Substitutions in a minibinder directed against a DUF695 domain-containing protein

The target was a DUF695 domain-containing protein, modelled with the sequence: MNNYILSFMKKIDYFFVGKELLNIIYLHDEEDNERLDHVLFFEKKNSEVVGLYIRGMNPLLSSRSVYELDDFNLFASYEKLVEVKEDIRFEIKCTRVYFNTQYNELFGLYLANADKSCSIVIAFLQDEMYVEQNCSEYEARQKLSERFPDTSLIIYEKNHEQEWKQIDLGDSYHV

The starting minibinder had the sequence: KRRKKQAFELAWYRFDIKQYAEKLGKDVSPFKPYLERMERLLEAGDLDEFDKVVDELYEALFKAGVFEPV

Backbone model:
């Protein structure tokens, strides 16, 4: 696993694990109301915001605050972008990354509360992301498999207060 | 749609670089020429060359540790 992917996993641990998510913030083009599919923000408790941006197959995490988000809007407003909030509220207790060892690429990110009754799955595509809310663990895996049909997926899981470990969700069955 | 994604990308790196300078007191002057060139290429509509300059900036920022948690 290259240093970029290891750095991303450290940022997930730092920014998400054990933190309370309040909503997702998307950017829309003001003129046609189309959603930008290469960026989103996670608003956390205490007005903290984490930005997730993708270029190629390389997702990037960056820390923001409410003040920094306001500054960011000044940069973005020259392109007539508007913020759209979606309320999704839970404490993040489980994170997973879906990794392809053949290409050293992250295919997806999964965030969930302890019992996985609330979740977000994000598929990483070339220069874009697909977001689905409240998928089961099985559904999340299937959606990622649909987008990357010929790949060996390895799943790393970080539960709050535990180390990253490889897990198996039974992806070897062919029914 | 490509141009708007690239305009956002320019804003993204400007903000990360500003944050790096302000929070850590680091010299960000080595990155300013990249940002200026990206802005000119975006205005000129040379979107392929914009992407090449972004790749160069990304490598420089990564090596400098800009993307590491503070």
């Amino acid at each position: 696993m290259n240093n970029y992917i290891l750095s991303f996993m450290k940022k997930i641990d730092y920014f998400f694990v054990g933190k309370e998510l309040l909503n997702i913030i998307y950017l829309h083009d003001e003129e046609d109301n189309e959603r930008l599919d290469h960026v989103l923000f996670f608003e956390k408790k205490n007005s903290e915001v984490v930005g997730l941006y993708i270029r190629g197959m390389n997702p990037l995490l960056s820390s923001r605050s409410v003040y920094e988000l306001d500054d960011f809007n000044l940069f973005a407003s020259y392109e007539k972008l508007v913020e759209v909030k979606e309320d999704i509220r839970f404490e993040i207790k489980c994170t997973r990354v879906y990794f392809n060892t053949q290409y050293n690429e992250l295919f997806g990110l999964y965030l969930a509360n302890a019992d996985k009754s609330c979740s977000i799955v994000i598929a990483f595509l070339q220069d874009e992301m697909y977001v689905e809310q409240n998928c089961s663990e099985y559904e999340a895996r299937q959606k990622l498999s649909e987008r990357f049909p010929d790949t060996s997926l390895i799943i790393y899981e970080k539960n709050h207060e535990q180390e990253w470990k490889q897990i198996d969700l039974g992806d070897s069955y062919h029914v | 749609k490509r141009r708007k994604k690239q305009a956002f990308e320019l804003a993204w790196y400007r903000f990360d670089i500003k944050q790096y300078a302000e929070k850590l007191g680091k010299d960000v002057s080595p990155f300013k020429p990249y940002l200026e060139r990206m802005e000119r290429l975006l205005e000129a509509g040379d979107l392929d060359e914009f992407d090449k300059v972004v790749d160069e900036l990304y490598e420089a920022l990564f090596k400098a540790g800009v993307f590491e948690p503070v």

All structures and binding effects described here were predicted by computation, not measured.

When the substitution of glutamate 68 to aspartate was introduced into the binder, predicted binding stayed about the same. Glu68, in the binder's C-terminal loop, had hydrogen-bonded to target Ser7. The shorter aspartate made no lasting contact, while binder Val70 settled against target Tyr14. The starting design remained the parent.

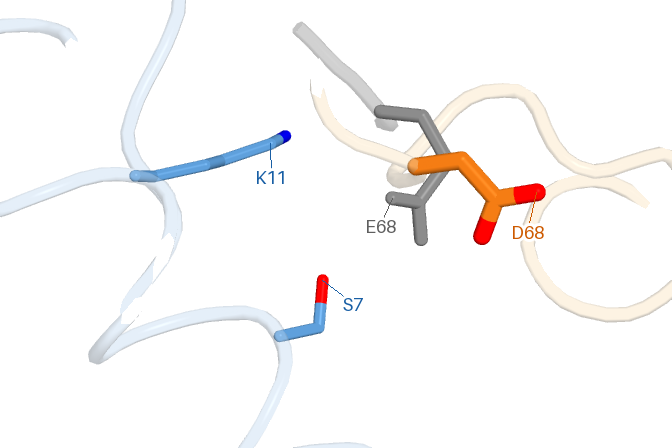
Binder glutamate 68 (gray) to aspartate (orange), with target Ser7 and Lys11 (blue). Only one of the repeated predictions is pictured each time, with dashes for its possible hydrogen bonds; some don't hold up in repeat predictions, and the text doesn't count them.

Per the model, changing binder glutamate 68 to glutamine probably left recognition of the target intact. The same contacts were lost and gained as with aspartate, suggesting that neither the charge nor the bond to target Ser7 mattered much. The parent was kept.

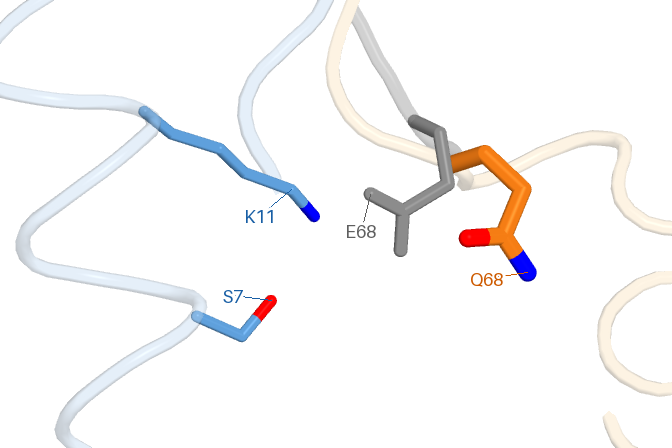
Binder glutamate 68 to glutamine, with target Ser7 and Lys11.

With aspartate 51 changed to leucine in binder helix 3, predicted binding was impaired. Asp51 had made a salt bridge and a backbone hydrogen bond with target Arg55. Leucine cannot pair with that charge, a plausible cause, but the variant could not be placed reliably on the target. It was set aside.

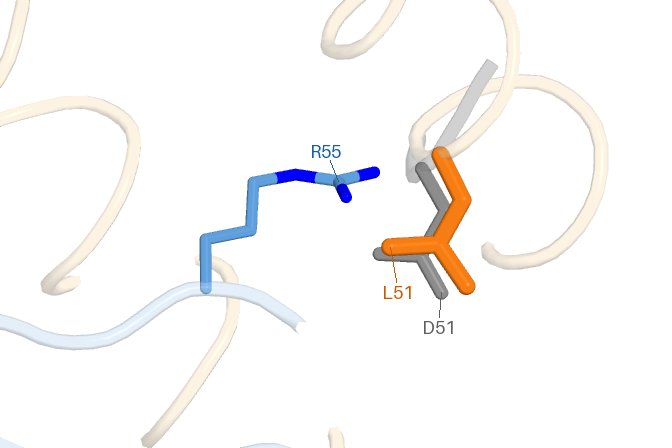
Binder aspartate 51 to leucine, with target Arg55.

The phenylalanine 8 to valine variant, altered in binder helix 1, was predicted to bind far better. Valine kept the packing against target Leu27, His38, Val39 and Phe72 but no longer reached Phe41 or Tyr53. Binder Trp12 exchanged target Phe41 for Leu60, and binder Lys5 lost its hydrogen bond to the backbone of target Asp127. A smaller nonpolar side chain may have let the helix seat better, although the contacts alone did not explain so large a gain. This variant became the parent.

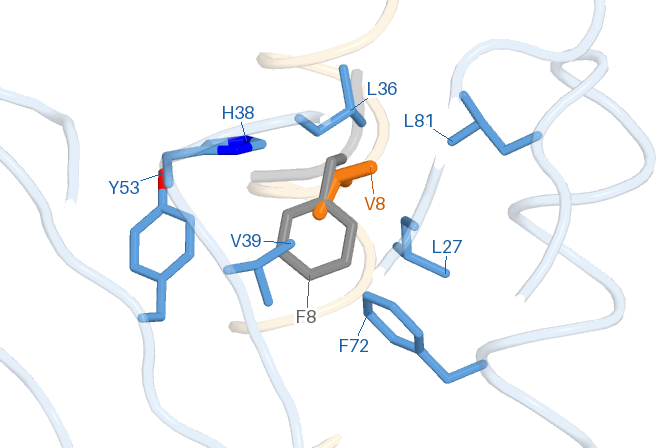
Binder phenylalanine 8 to valine, with target residues including Leu27, His38, Val39, Tyr53 and Phe72.

Combining lysine 1 to methionine, at the binder's N terminus, with phenylalanine 15 to lysine, in helix 1, gave a large gain in computed affinity. Met1 gave up a salt bridge with target Glu34 but still lay against it, and also reached target Leu36. Phe15 had rested on target Asp71 and Phe72; Lys15 kept that packing, extended it to target Arg64 and Glu68, and formed salt bridges with target Glu68 and Asp71. Binder Leu42 also replaced Ala11 against target Phe75. Lysine's long stem and positive tip seemed well suited to an aromatic ring bordered by acids, though neither substitution was tested alone. Both were carried forward.

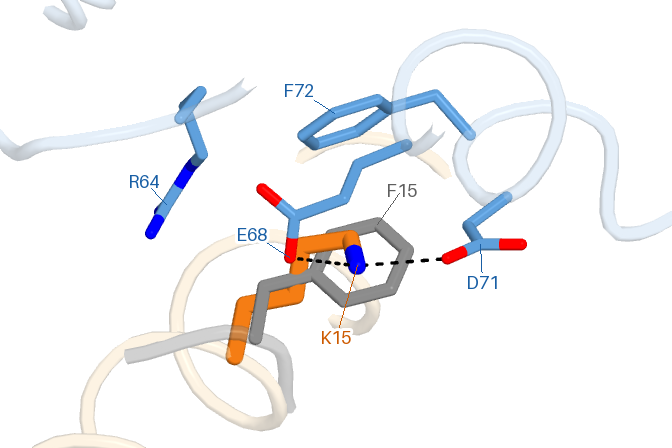
Binder phenylalanine 15 to lysine, with target Arg64, Glu68, Asp71 and Phe72.

For binder glutamate 68 to threonine, the parent's predicted affinity was retained. Either side chain only grazed target Ser7 and Lys11, and a new hydrogen bond from binder Gln19 to target Arg64 brought no evident benefit. The parent was unchanged.

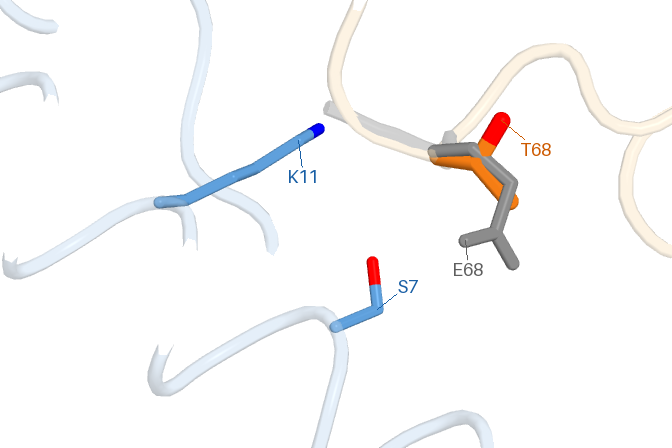
Binder glutamate 68 to threonine, with target Ser7 and Lys11.

When aspartate 16 to glycine (helix 1) and tyrosine 58 to glutamine (helix 3) were introduced into the binder together, predicted binding weakened greatly. Glycine lost the hydrogen bond to target Ser62 and the salt bridge with target Arg64, whereas position 58 only skimmed the target before and after. Binder Lys15 and Leu42 also lost packing, though Lys4 and Glu9 gained contacts. The missing polar bonds and glycine's tendency to loosen helices were likely causes, but the two substitutions were not separated. Neither was kept.

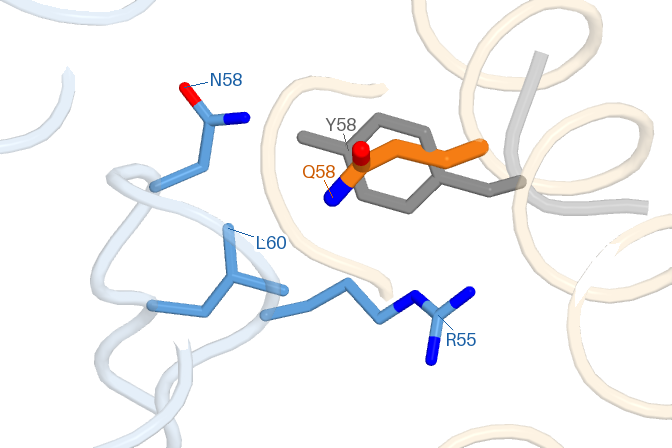
Binder tyrosine 58 to glutamine, with target Arg55, Asn58 and Leu60.

According to the model, lysine 5 to leucine with glutamate 9 to isoleucine, both in binder helix 1, probably impaired recognition severely. Lys5 had paired with target Asp37, lain against Leu36 and His38, and made a backbone hydrogen bond with the latter, while binder Glu9 had hydrogen-bonded to target Tyr53. Nonpolar side chains cannot supply the salt bridge or the bond to tyrosine, but no dependable structure emerged to confirm this explanation. The pair was dropped.

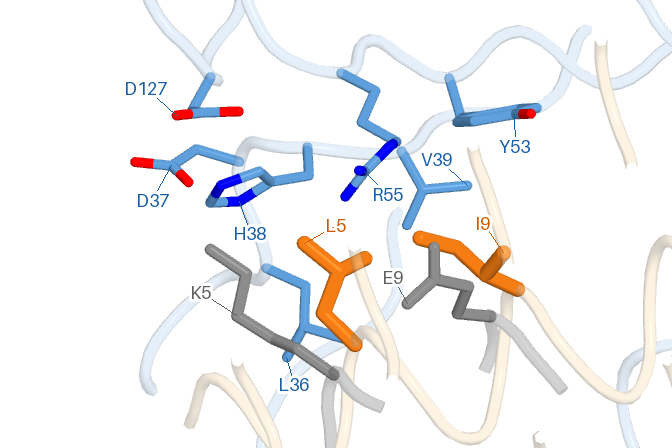
Binder lysine 5 to leucine and glutamate 9 to isoleucine, with target residues including Asp37, His38 and Tyr53.

With alanine 7 changed to leucine and aspartate 16 to tyrosine in binder helix 1, modelled binding was strongly impaired. Leu7 lay against target Phe75, as alanine had. Tyr16 traded the bonds to target Ser62 and Arg64 for a hydrogen bond to target Lys11, and binder Trp12 lost its hold on target Arg64 and Phe72. New packing elsewhere did not compensate. This again implicated the loss of binder Asp16 without isolating it, and the parent was kept.

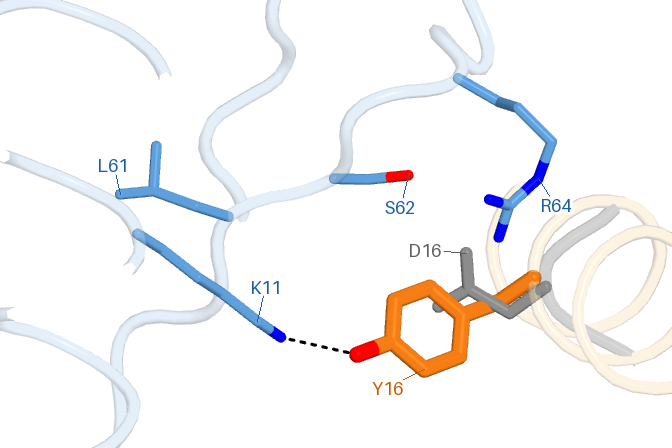
Binder aspartate 16 to tyrosine, with target Lys11, Leu61, Ser62 and Arg64.

The proline 69 to methionine variant was predicted to bind better. In the binder's C-terminal loop, proline had rested against target Lys10 and Lys11, whereas methionine made a backbone hydrogen bond with Lys11. Removing the proline ring may have freed the backbone to form that bond. This variant became the parent.

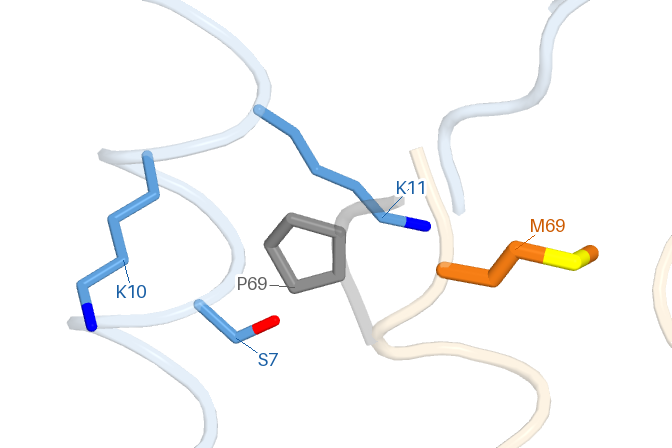
Binder proline 69 to methionine, with target Ser7, Lys10 and Lys11.

Tryptophan 12 to phenylalanine, in binder helix 1, gave a loss in computed affinity. The smaller ring still met target Val39, Gly51, Tyr53, Ser62 and Arg64 but not Leu52, Leu60 or Phe72, and binder Lys15 also parted from target Phe72. This broad site appeared to need the larger indole ring, and Trp12 was kept.

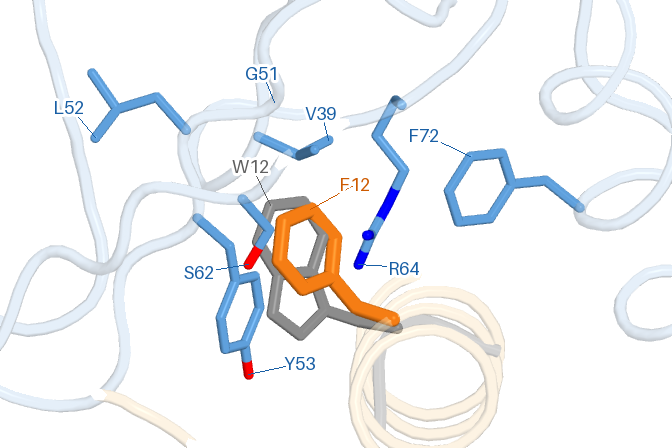
Binder tryptophan 12 to phenylalanine, with target residues including Val39, Leu52, Tyr53 and Phe72.

For arginine 3 to leucine with lysine 5 to glutamine, early in binder helix 1, predicted affinity stayed near the parent's. Arg3 had lain against target Phe75 and Tyr78 and paired with Glu79, whereas leucine only brushed the latter two. Gln5 lost the salt bridge with target Asp37 but kept the packing and backbone hydrogen bond with target His38. These salt bridges therefore seemed dispensable, perhaps because water competes for such charges. The parent was unchanged.

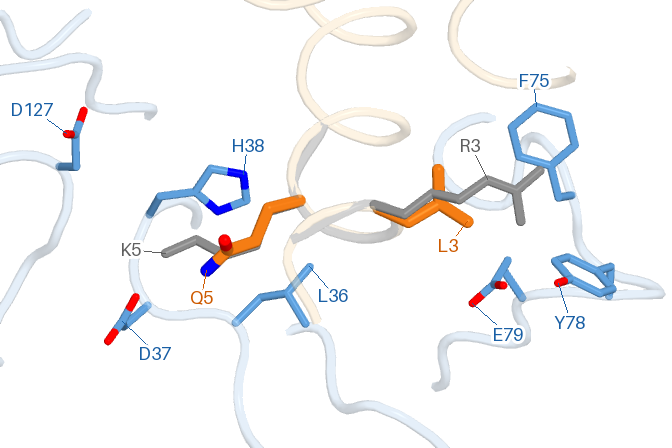
Binder arginine 3 to leucine and lysine 5 to glutamine, with target residues including Asp37, His38, Tyr78 and Glu79.

When phenylalanine 67 to lysine was introduced into the binder's C-terminal loop, predicted binding weakened sharply. Phe67 had covered target Leu60 and made a backbone hydrogen bond with target Lys11; lysine did neither. Binder Met69 lost its own bond to that lysine, and binder Trp12 and Lys15 left target Phe72, although some contacts formed elsewhere. The ring probably anchored the loop on a nonpolar spot ill suited to a charge, and it was kept.

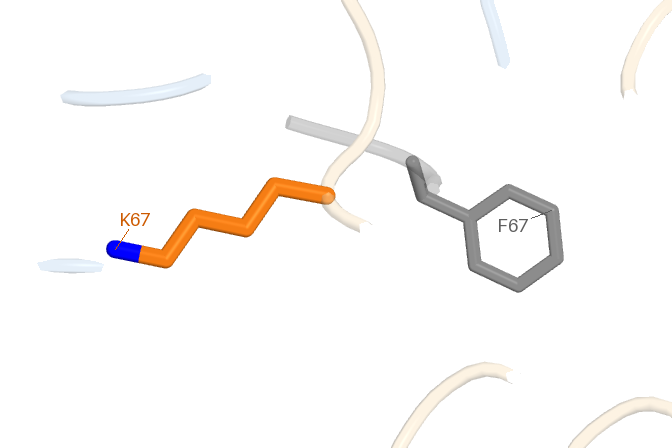
Binder phenylalanine 67 to lysine, with the parent superimposed on the variant and no target residue near enough to be drawn.

Per the model, valine 8 to threonine with glutamate 9 to arginine, in binder helix 1, probably impaired recognition greatly. The binder sat differently on the target. Thr8 left target His38, Val39 and Phe72 for Leu74, Phe75 and hydrogen bonds with Ser77, and binder Arg9 left target Tyr53 for a salt bridge with Asp127. A hydroxyl in a nonpolar site, the charge reversal, or both could have displaced the helix. Neither substitution was adopted.

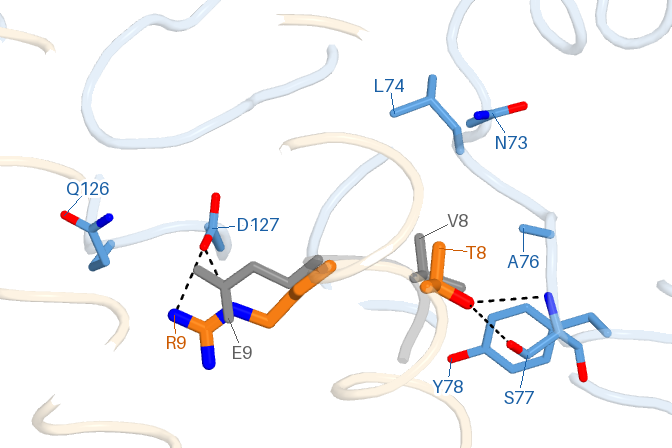
Binder valine 8 to threonine and glutamate 9 to arginine, with the parent superimposed on the variant, beside target residues including Leu74, Ser77 and Asp127.

With tyrosine 13 changed to valine in binder helix 1, predicted binding was impaired. Tyr13 had made only glancing contact with target Tyr53, Arg55 and Leu60, and valine made none that persisted. Binder Trp12 lost its packing against target Leu60, as did binder Lys15 against target Glu68, so the tyrosine may have helped position its neighbours. It was retained.

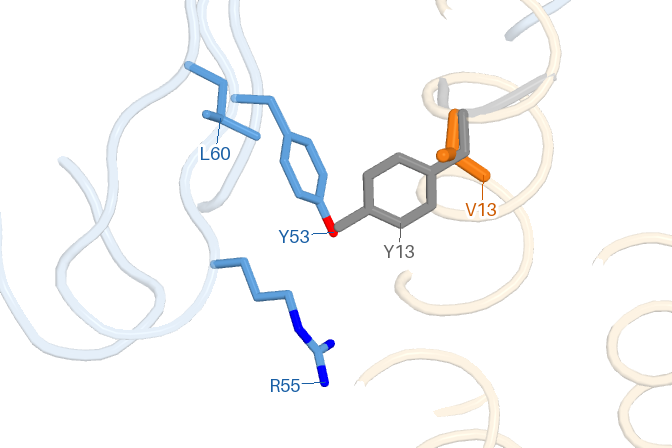
Binder tyrosine 13 to valine, with target Tyr53, Arg55 and Leu60.

The valine 54 to tyrosine variant, altered in binder helix 3, was predicted to bind worse. Valine had made no stable contact, whereas tyrosine hydrogen-bonded to target Tyr53 and lay against target Arg55. Other packing appeared too, but binder Tyr58 lost target Arg55 and binder Trp12 lost target Phe72. The added bulk may have disturbed better contacts than it created. The parent was kept.

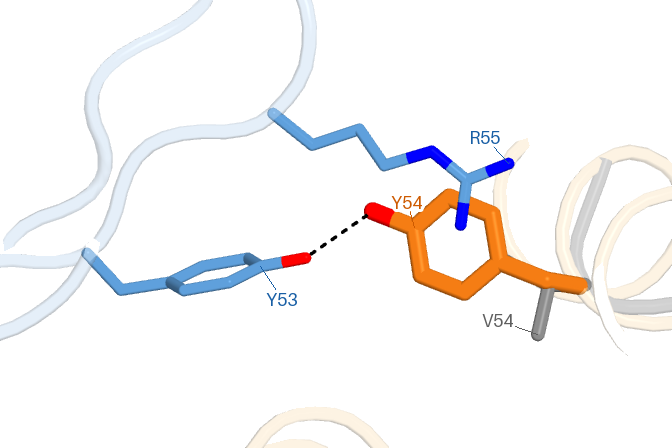
Binder valine 54 to tyrosine, with target Tyr53 and Arg55.

Binder glutamate 68 to aspartate, now made in the parent carrying Met69, gave essentially no change in computed affinity. Its hydrogen bond moved from target Asn3 to Ser7, consistent with a tolerant loop position. It was not adopted.

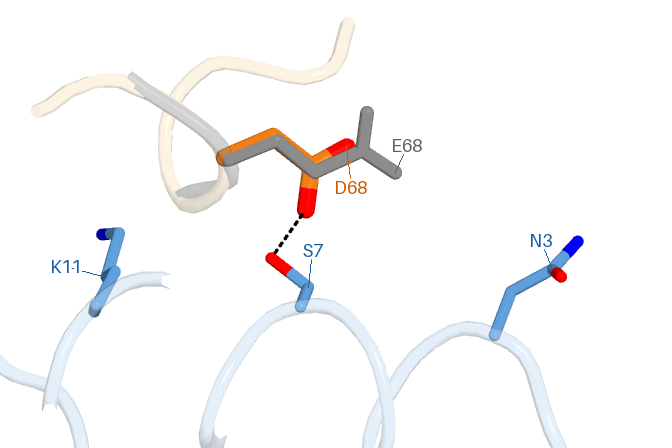
Binder glutamate 68 to aspartate, with target Asn3, Ser7 and Lys11.

The best design overall, predicted to bind far better than the start, carried lysine 1 to methionine, phenylalanine 8 to valine, phenylalanine 15 to lysine and proline 69 to methionine. Its sequence was: MRRKKQAVELAWYRKDIKQYAEKLGKDVSPFKPYLERMERLLEAGDLDEFDKVVDELYEALFKAGVFEMV

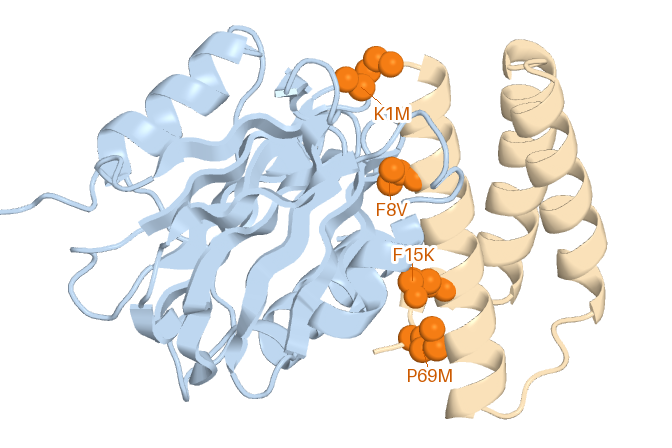
The final complex, with the target in pale blue, the binder in pale orange and the side chains that differ from the start as orange spheres.

Overall, the predictions favored an interface carried by binder helix 1, with a small nonpolar residue at position 8 against target His38, Val39 and Phe72, and tryptophan at 12 spanning the site around target Tyr53, Leu60 and Phe72. On the evidence of paired substitutions only, they also favored methionine at 1, glutamate at 9 beside target Tyr53, lysine at 15 between target Glu68 and Asp71, and aspartate at 16 facing target Ser62 and Arg64. The binder's C-terminal loop fared best with phenylalanine at 67 on target Leu60 and methionine rather than proline at 69, while binder positions 3, 5 and 68 tolerated some change. The predictions argued against shrinking binder Trp12 or Tyr13, placing a charge at 67, adding bulk at 54, or removing the acids at 9, 16 and, in the starting design, 51.